Target: probable plastid-lipid-associated protein 11, chloroplastic (PAP11), from Arabidopsis thaliana.

Target sequence: CSIFANPAQRAKRKLLELISEEDRGLRTQKDPKKRDEIVNAIESMTVIGRSSITTDDSLSATWRLLWTTEKEQLFIIEKAGLFGTTAGDVLQVIDVNKRILNNVITFPPDGVFFVRSDIDIASPQRVNFRFNSAVLRGKNWELPLPPFGKGWFENVYMDGEIRVAKDIRGDYLIVDRAPYNWTESFV

Starting antibody Fv (heavy chain H: and light chain L:, each numbered sequentially): VH: QVQLQESGPGLVKPSQTLSLTCTVSGYTFDDHYIHWVRQAPGQGLEWMGIINPSGGYTGYNQKFKDRLTISKDTSKNQVVLTMTNMDPVDTATYYCARDSSLLLFYYGMDVWGHGTLVTVSS VL: DIVMTQTPLSLPVTPGEPASISCRASQSVDDWLAWYQQKPGQAPRLLIYDASNRATGIPPRFSGSGYGTDFTLTINNIESEDAAYYFCQQYNNDPYTFGEGTKVEIK

Predicted starting complex, target first:
Amino acid sequence: CSIFANPAQRAKRKLLELISEEDRGLRTQKDPKKRDEIVNAIESMTVIGRSSITTDDSLSATWRLLWTTEKEQLFIIEKAGLFGTTAGDVLQVIDVNKRILNNVITFPPDGVFFVRSDIDIASPQRVNFRFNSAVLRGKNWELPLPPFGKGWFENVYMDGEIRVAKDIRGDYLIVDRAPYNWTESFV
Amino acid sequence: QVQLQESGPGLVKPSQTLSLTCTVSGYTFDDHYIHWVRQAPGQGLEWMGIINPSGGYTGYNQKFKDRLTISKDTSKNQVVLTMTNMDPVDTATYYCARDSSLLLFYYGMDVWGHGTLVTVSS
Amino acid sequence: DIVMTQTPLSLPVTPGEPASISCRASQSVDDWLAWYQQKPGQAPRLLIYDASNRATGIPPRFSGSGYGTDFTLTINNIESEDAAYYFCQQYNNDPYTFGEGTKVEIK
Repeated sequence: CSIFANPAQRAKRKLLELISEEDRGLRTQKDPKKRDEIVNAIESMTVIGRSSITTDDSLSATWRLLWTTEKEQLFIIEKAGLFGTTAGDVLQVIDVNKRILNNVITFPPDGVFFVRSDIDIASPQRVNFRFNSAVLRGKNWELPLPPFGKGWFENVYMDGEIRVAKDIRGDYLIVDRAPYNWTESFV
Repeated sequence: QVQLQESGPGLVKPSQTLSLTCTVSGYTFDDHYIHWVRQAPGQGLEWMGIINPSGGYTGYNQKFKDRLTISKDTSKNQVVLTMTNMDPVDTATYYCARDSSLLLFYYGMDVWGHGTLVTVSS
Repeated sequence: DIVMTQTPLSLPVTPGEPASISCRASQSVDDWLAWYQQKPGQAPRLLIYDASNRATGIPPRFSGSGYGTDFTLTINNIESEDAAYYFCQQYNNDPYTFGEGTKVEIK
């Protein structure tokens, strides 16, 4: 641990510690005190990230969910066990140059739910998205689902490791760069 | 049938705290975000804030952030607006409205409560 | 805050004729714009979302158009029950600001 950590590094460490045992947000939903602590830590990251460009080429990555307030993702993660499976990594795969974003929920060993979106860079921190398609896939089968809707998110903080975002509904998303690249494939 | 109903005091003195309750019915409470919007007499509409029912996370119009709190009570299907230090300029009809949530996305506010008039005067 | 300016503020109409209401944003809101109708003594009703899409149950005589900063609500074949206030609202940036409103009234 560096005694010379700058204020941004200290704020980031605090945020990551606060979210580390929250089951990607499921435990936080029932704990108002923890909720307030995490939201305050996100505000600190927002101040640090103010005026930065968070939509350049470095946004292109496979991002892995650390914590979210988004009710639909949390519902899917929570309820996976009721259907005999568990939610694995939850991913946001972004390619700024190709203008695509895939939201992915994995269900090891072979299951995946993914939503393909087009994106548009609206400002230095804002990404607009529009859903194109959704698929629920297992080992030897695939079920296409109707896509619809659009939204936006703002990356209020981004560095080489993590990204903190806020969306049109006021939900938060905290992700890190996965140590792998996820690619769409049918096995 | 989907209904939203605001309730609370019709008269509040300056500097007092307003508490309004929005009771929802006809749908599952956690399925839709709730907005608060107010309308001063003879004036336009002003967006105040939004609440995520599945955790109580909120977003506020920065104009009100220092004195506005939006909270929920899931067991009663209620959202509560609390606003401190009321002033005569806060006299308005206050509405709760649910957002139009078709499979995860915001499409405006599709169902509104009937509104409740709050007058702030001595 | 994004300012939404509506014109006209008052619009007298005759049943059977078309009417148009303009809404201008102080900066681009792309198509993140809704239109609402508010009859006297009632809460607003959503008419149009995403600038041009009719909400469920809205008659086809209501249509919306525009992108960026300039938006129009058109009511074809005005009916007497269309007398109301009409508001635009942007949801590109919080706070999600409304226009001042346009009063549509029967001559």

All structures and outcomes here were predicted by computation and assessed at the binding interface, not measured.

Candidate 1, arginine in place of H:Leu103, versus the starting design: predicted to be far worse. This CDR-H3 leucine had rested against target Phe148, and with arginine the complex could not be modelled reliably. A charged side chain probably suited that aromatic surface poorly.

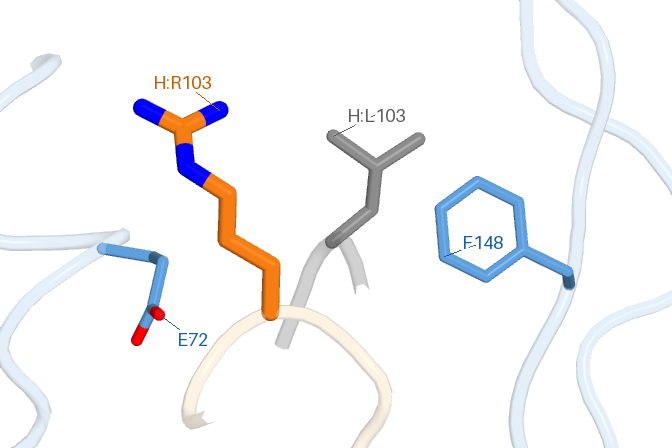
Arginine (orange) in place of H:Leu103 (gray), with target Glu72 and Phe148 in blue. Throughout, dashed lines are the polar contacts of just the one model drawn; only those that persist from model to model count as bonds in the text.

Serine in place of L:Asp50 was likely a large setback. The CDR-L2 aspartate had lain against target Lys150 and formed a salt bridge with it, whereas the serine candidate had no dependable binding geometry. Shorter and uncharged, serine presumably offered the lysine too little.

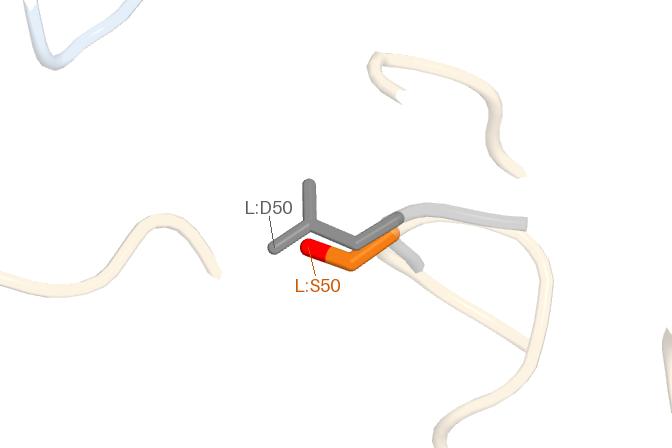
Serine in place of L:Asp50, with the old binder overlaid on the new pose and no target residue near enough to draw.

The computed binding call for lysine in place of L:Tyr91 was a large loss. The CDR-L3 tyrosine had only grazed target Trp152 and Ile168, yet the antibody's placement became uncertain after the substitution. A charge beside these hydrophobic residues may have been costly, or the ring may have supported the loop.

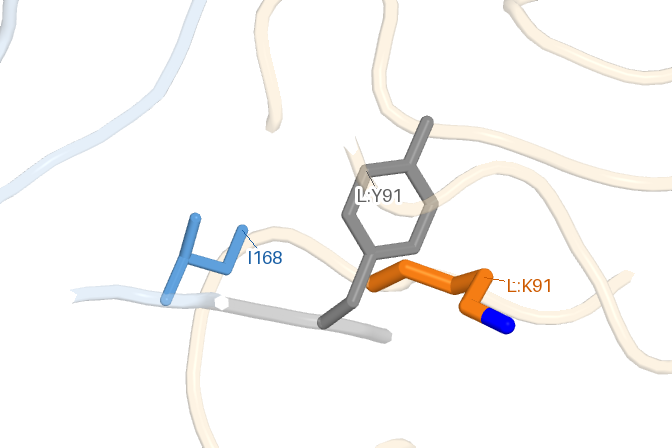
Lysine in place of L:Tyr91, with target Ile168.

Entry for phenylalanine in place of H:Ile50. Predicted verdict: a severely impaired binder. The CDR-H2 isoleucine had made marginal contact with target Arg169, and no trustworthy complex emerged with phenylalanine. So light a contact did not explain the result, though the ring may have lacked room.

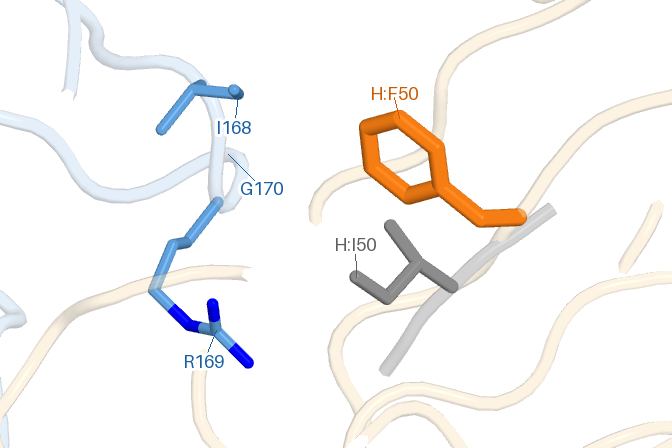
Phenylalanine in place of H:Ile50, with target Ile168, Arg169 and Gly170.

As I read the prediction, aspartate in place of H:Leu102 was a gain for binding. The CDR-H3 leucine had had no consistent target partner, while aspartate brushed target Lys71, Glu72 and Arg169. Nearby, H:Phe105 gained contact with target Glu72, and H:Tyr107 met target Ile168 and hydrogen-bonded to the backbone of target Lys150. The benefit may have come from an acid near basic residues, or from the loop settling differently. This candidate became the best design so far.

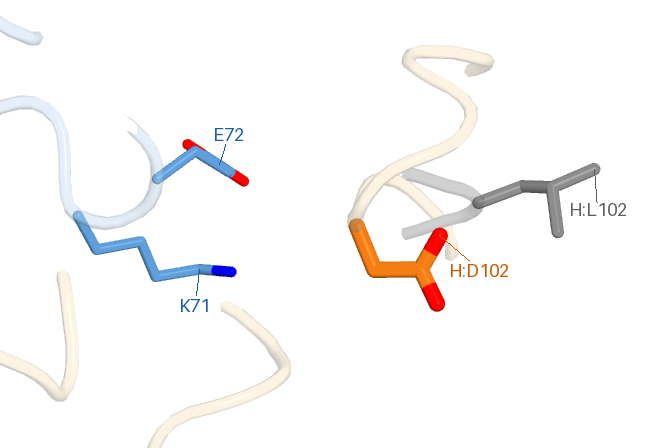
Aspartate in place of H:Leu102, with target Lys71 and Glu72 and the old binder overlaid on the new pose.

Candidate 6, tyrosine in place of L:Asp94, versus the best design so far: predicted to be slightly worse. This CDR-L3 aspartate, salt-bridged to target Lys166 at the start, by now only skimmed it. Tyrosine lay against target Lys166 and Gly170 and hydrogen-bonded to the target backbone at Ile168, Arg169 and Gly170. H:Ser101 and H:Leu103 also gained contacts, but H:Asp31 lost its backbone hydrogen bond to target Lys71, and H:Phe105 left target Glu72 and Phe131. Those losses may have narrowly outweighed the gains.

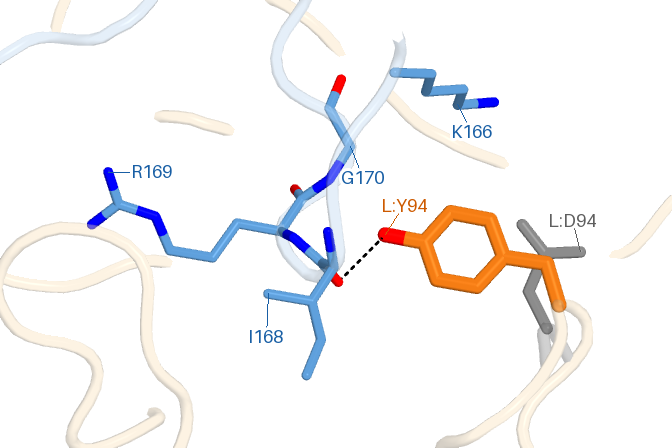
Tyrosine in place of L:Asp94, with target Lys166, Ile168, Arg169 and Gly170.

Phenylalanine in place of L:Asp94 was likely a wash. Its ring reached target Trp152, Lys166, Ile168 and Gly170 without forming hydrogen bonds. Elsewhere, H:Asp30 and H:Pro53 engaged target Lys71 and H:Lys65 paired with target Glu43, while H:Phe105 came away from target Glu72, Phe131 and Phe148. The changes appeared to cancel, and the substitution was not kept.

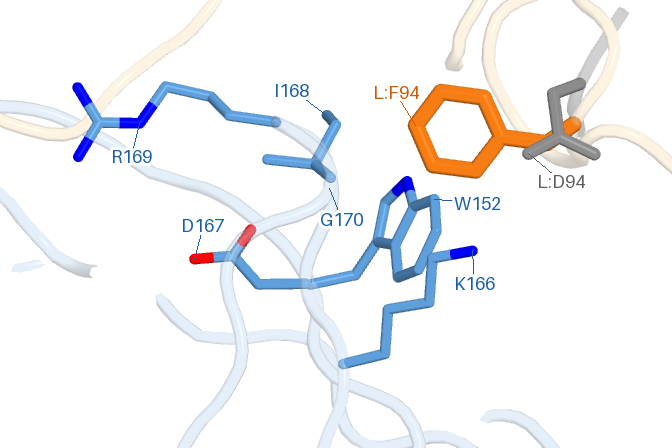
Phenylalanine in place of L:Asp94, with target Trp152 and Lys166 through Gly170.

The computed binding call for tryptophan in place of L:Asp94 was a gain. Tryptophan pressed against target Lys166, Arg169 and Gly170 and hydrogen-bonded to the backbone of target Ile168, while H:Ile50 closed onto target Arg169. Unlike the other two aromatics, it cost no contacts elsewhere, which may explain why it alone helped. It was carried forward with H:Asp102.

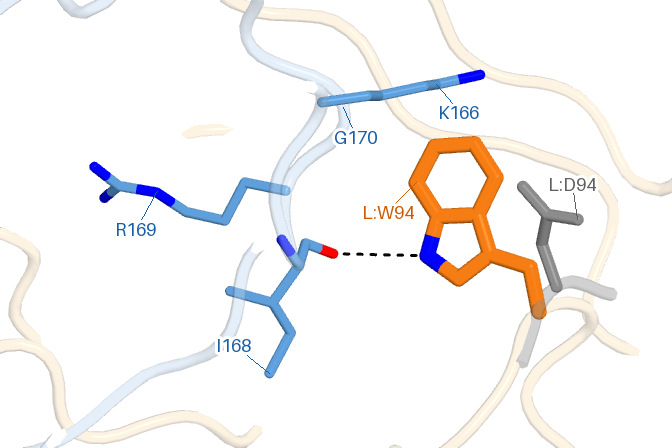
Tryptophan in place of L:Asp94, with target Lys166, Ile168, Arg169 and Gly170.

Entry for serine in place of H:Tyr106. Predicted verdict: a severely impaired binder. The tyrosine had held no persistent contact with the target, yet the serine candidate could not be placed with confidence. Direct contacts did not account for this; the ring possibly helped hold CDR-H3 in shape.

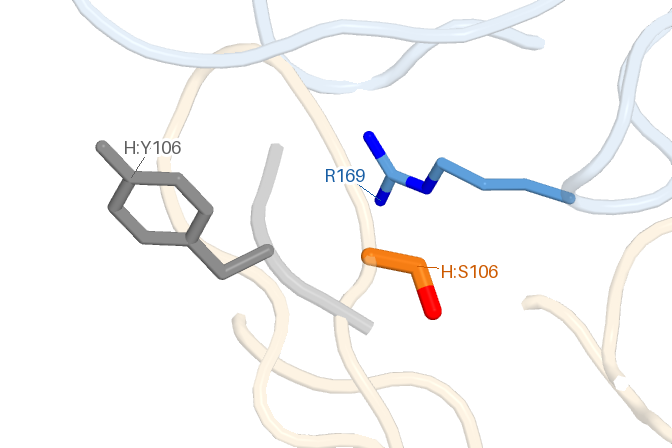
Serine in place of H:Tyr106, with target Arg169 and the old binder overlaid on the new pose.

On my reading of the model, aspartate in place of H:Gly59 was probably a loss for binding. Where the CDR-H2 glycine had lacked a stable partner, aspartate formed a salt bridge with target Lys166. Other polar contacts appeared, including one from H:Tyr33 to target Arg169. However, H:Ile50 slipped from target Arg169, H:Phe105 left target Phe131, and L:Asp50 lost its salt bridge to target Lys150. The new ion pair may not have repaid the cost of taking a carboxylate out of water.

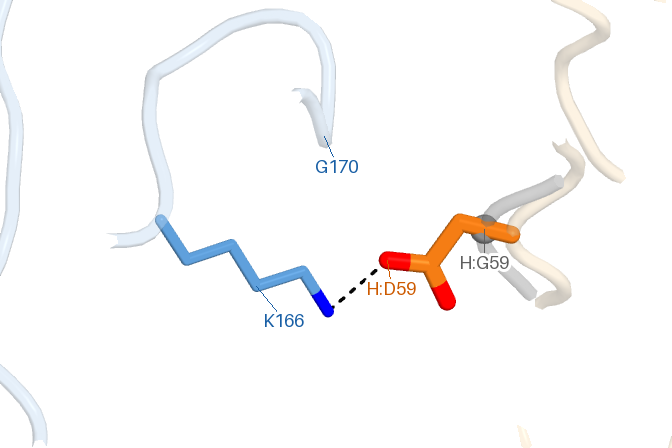
Aspartate in place of H:Gly59, with target Lys166 and Gly170.

Candidate 11, asparagine in place of H:Gly59, versus the best design so far: predicted to be better. The amide hydrogen-bonded to target Lys166, H:Leu104 met target Phe131, and L:Trp94 shifted its packing from target Lys166 to Ile168. The H:Ile50 contact and the L:Asp50 salt bridge were lost here too, so they could not explain the difference from aspartate. A neutral partner for the lysine may have been easier to accommodate. H:Asn59 was kept alongside H:Asp102 and L:Trp94.

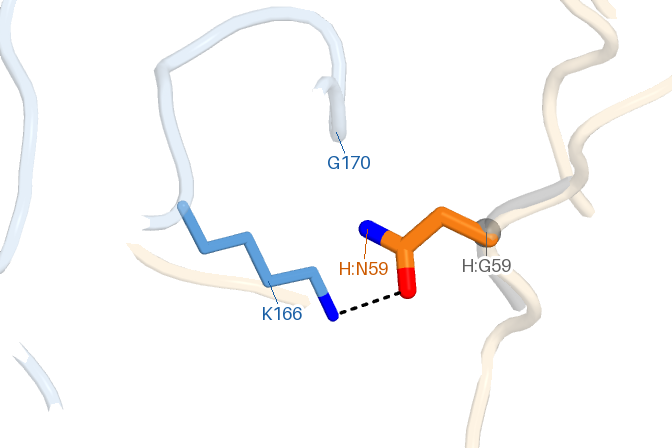
Asparagine in place of H:Gly59, with target Lys166 and Gly170.

Glutamate in place of L:Trp32 was likely a major setback. The CDR-L1 tryptophan had spread across target Lys150, Gly151, Trp152 and Ile168, and the glutamate candidate gave no credible arrangement on the target. Even with a lysine nearby, a flexible acid apparently could not replace that broad, flat surface.

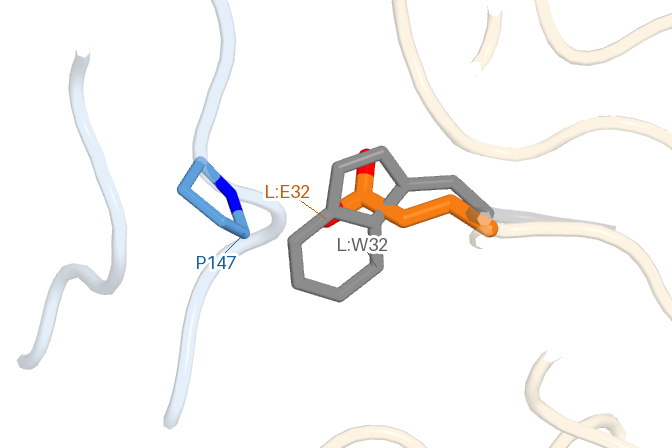
Glutamate in place of L:Trp32, with target Pro147 and the old binder overlaid on the new pose.

The computed binding call for alanine in place of L:Tyr96 was a large loss. The CDR-L3 tyrosine had hydrogen-bonded to the backbone of target Ile168; with alanine, the binding mode was unresolved. A methyl group has neither the reach nor the hydroxyl for that bond, and the missing bulk may also have mattered.

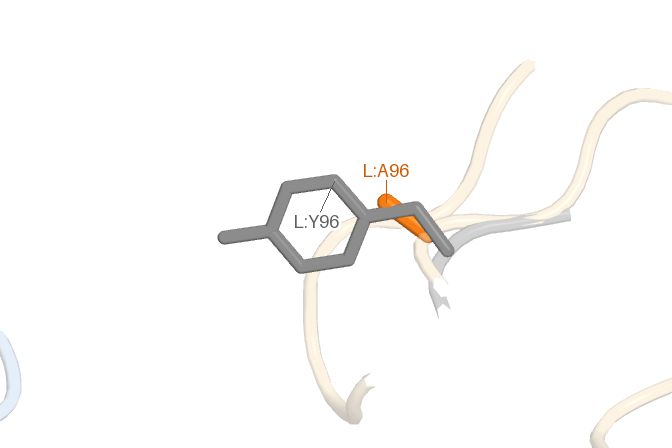
Alanine in place of L:Tyr96, with the old binder overlaid on the new pose and no target residue near enough to draw.

Entry for leucine in place of L:Tyr91. Predicted verdict: an impaired binder. By this stage the tyrosine sat against target Ile168, and its backbone hydrogen-bonded to target Trp152. Leucine scarcely reached either. H:Asp102 gained a salt bridge to target Lys71 but drew close to the like-charged target Glu72. Meanwhile H:Asn59, H:Leu104 and H:Phe105 lost contacts with target Lys166, Phe131 and Phe148, respectively. Together with the lysine result, this suggested that the position needed tyrosine's shape and that hydrophobicity alone was insufficient.

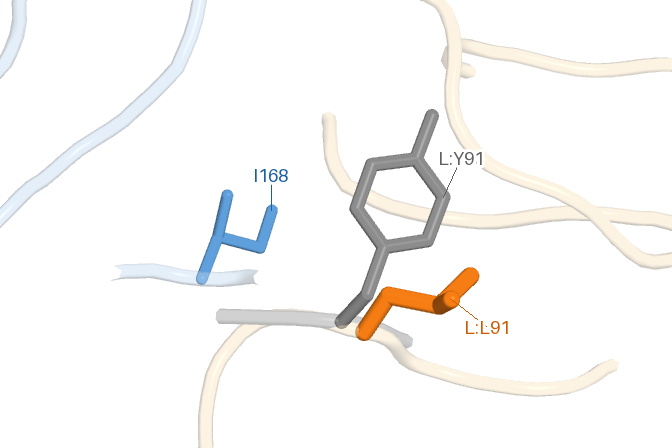
Leucine in place of L:Tyr91, with target Ile168.

The best design overall was candidate 11, with asparagine in place of H:Gly59, aspartate in place of H:Leu102 and tryptophan in place of L:Asp94. It was predicted to be far better than the starting design, and its interface was modelled with confidence.

Final sequence: VH: QVQLQESGPGLVKPSQTLSLTCTVSGYTFDDHYIHWVRQAPGQGLEWMGIINPSGGYTNYNQKFKDRLTISKDTSKNQVVLTMTNMDPVDTATYYCARDSSDLLFYYGMDVWGHGTLVTVSS VL: DIVMTQTPLSLPVTPGEPASISCRASQSVDDWLAWYQQKPGQAPRLLIYDASNRATGIPPRFSGSGYGTDFTLTINNIESEDAAYYFCQQYNNWPYTFGEGTKVEIK

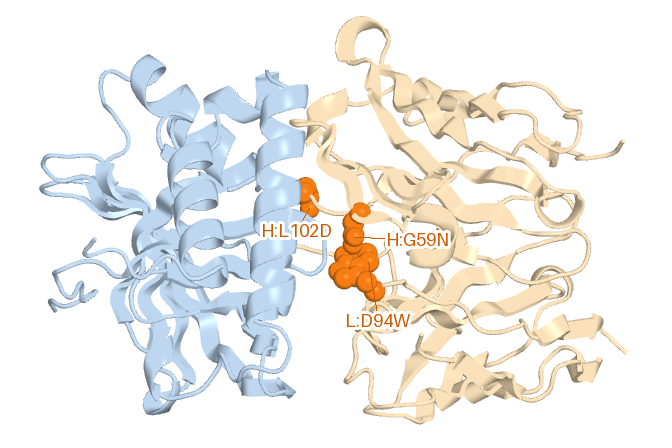
The whole final complex, with the target pale blue, the binder pale orange and the side chains of H:Asn59, H:Asp102 and L:Trp94 as orange spheres.

The predictions favored a binder that surrounded target Ile168 with aromatic residues. In the final model these were L:Trp32, L:Tyr91, L:Trp94 and H:Tyr106, with L:Tyr96 bonding to the target backbone. Hydrophobic H:Leu104 and H:Phe105 covered target Phe131 and Phe148, respectively. H:Tyr33 lay across target Lys71, Arg169 and Asp171, and H:Tyr57 across target Arg35, Val39, Trp67 and Thr69, though neither tyrosine was varied.

Polar preferences depended on position. The models favored aspartate at L:50 beside target Lys150, which also paired with L:Asp31, and aspartate over leucine at H:102. At H:59, facing target Lys166, they preferred neutral asparagine, and an acid was probably unfavorable. They argued against positive charge at H:103 or L:91, an acid at L:32, a bulky ring at H:50, and smaller side chains in place of H:Tyr106, L:Tyr91 or L:Tyr96. At L:94, they favored tryptophan, the only ring tried there that added packing without giving up contacts elsewhere.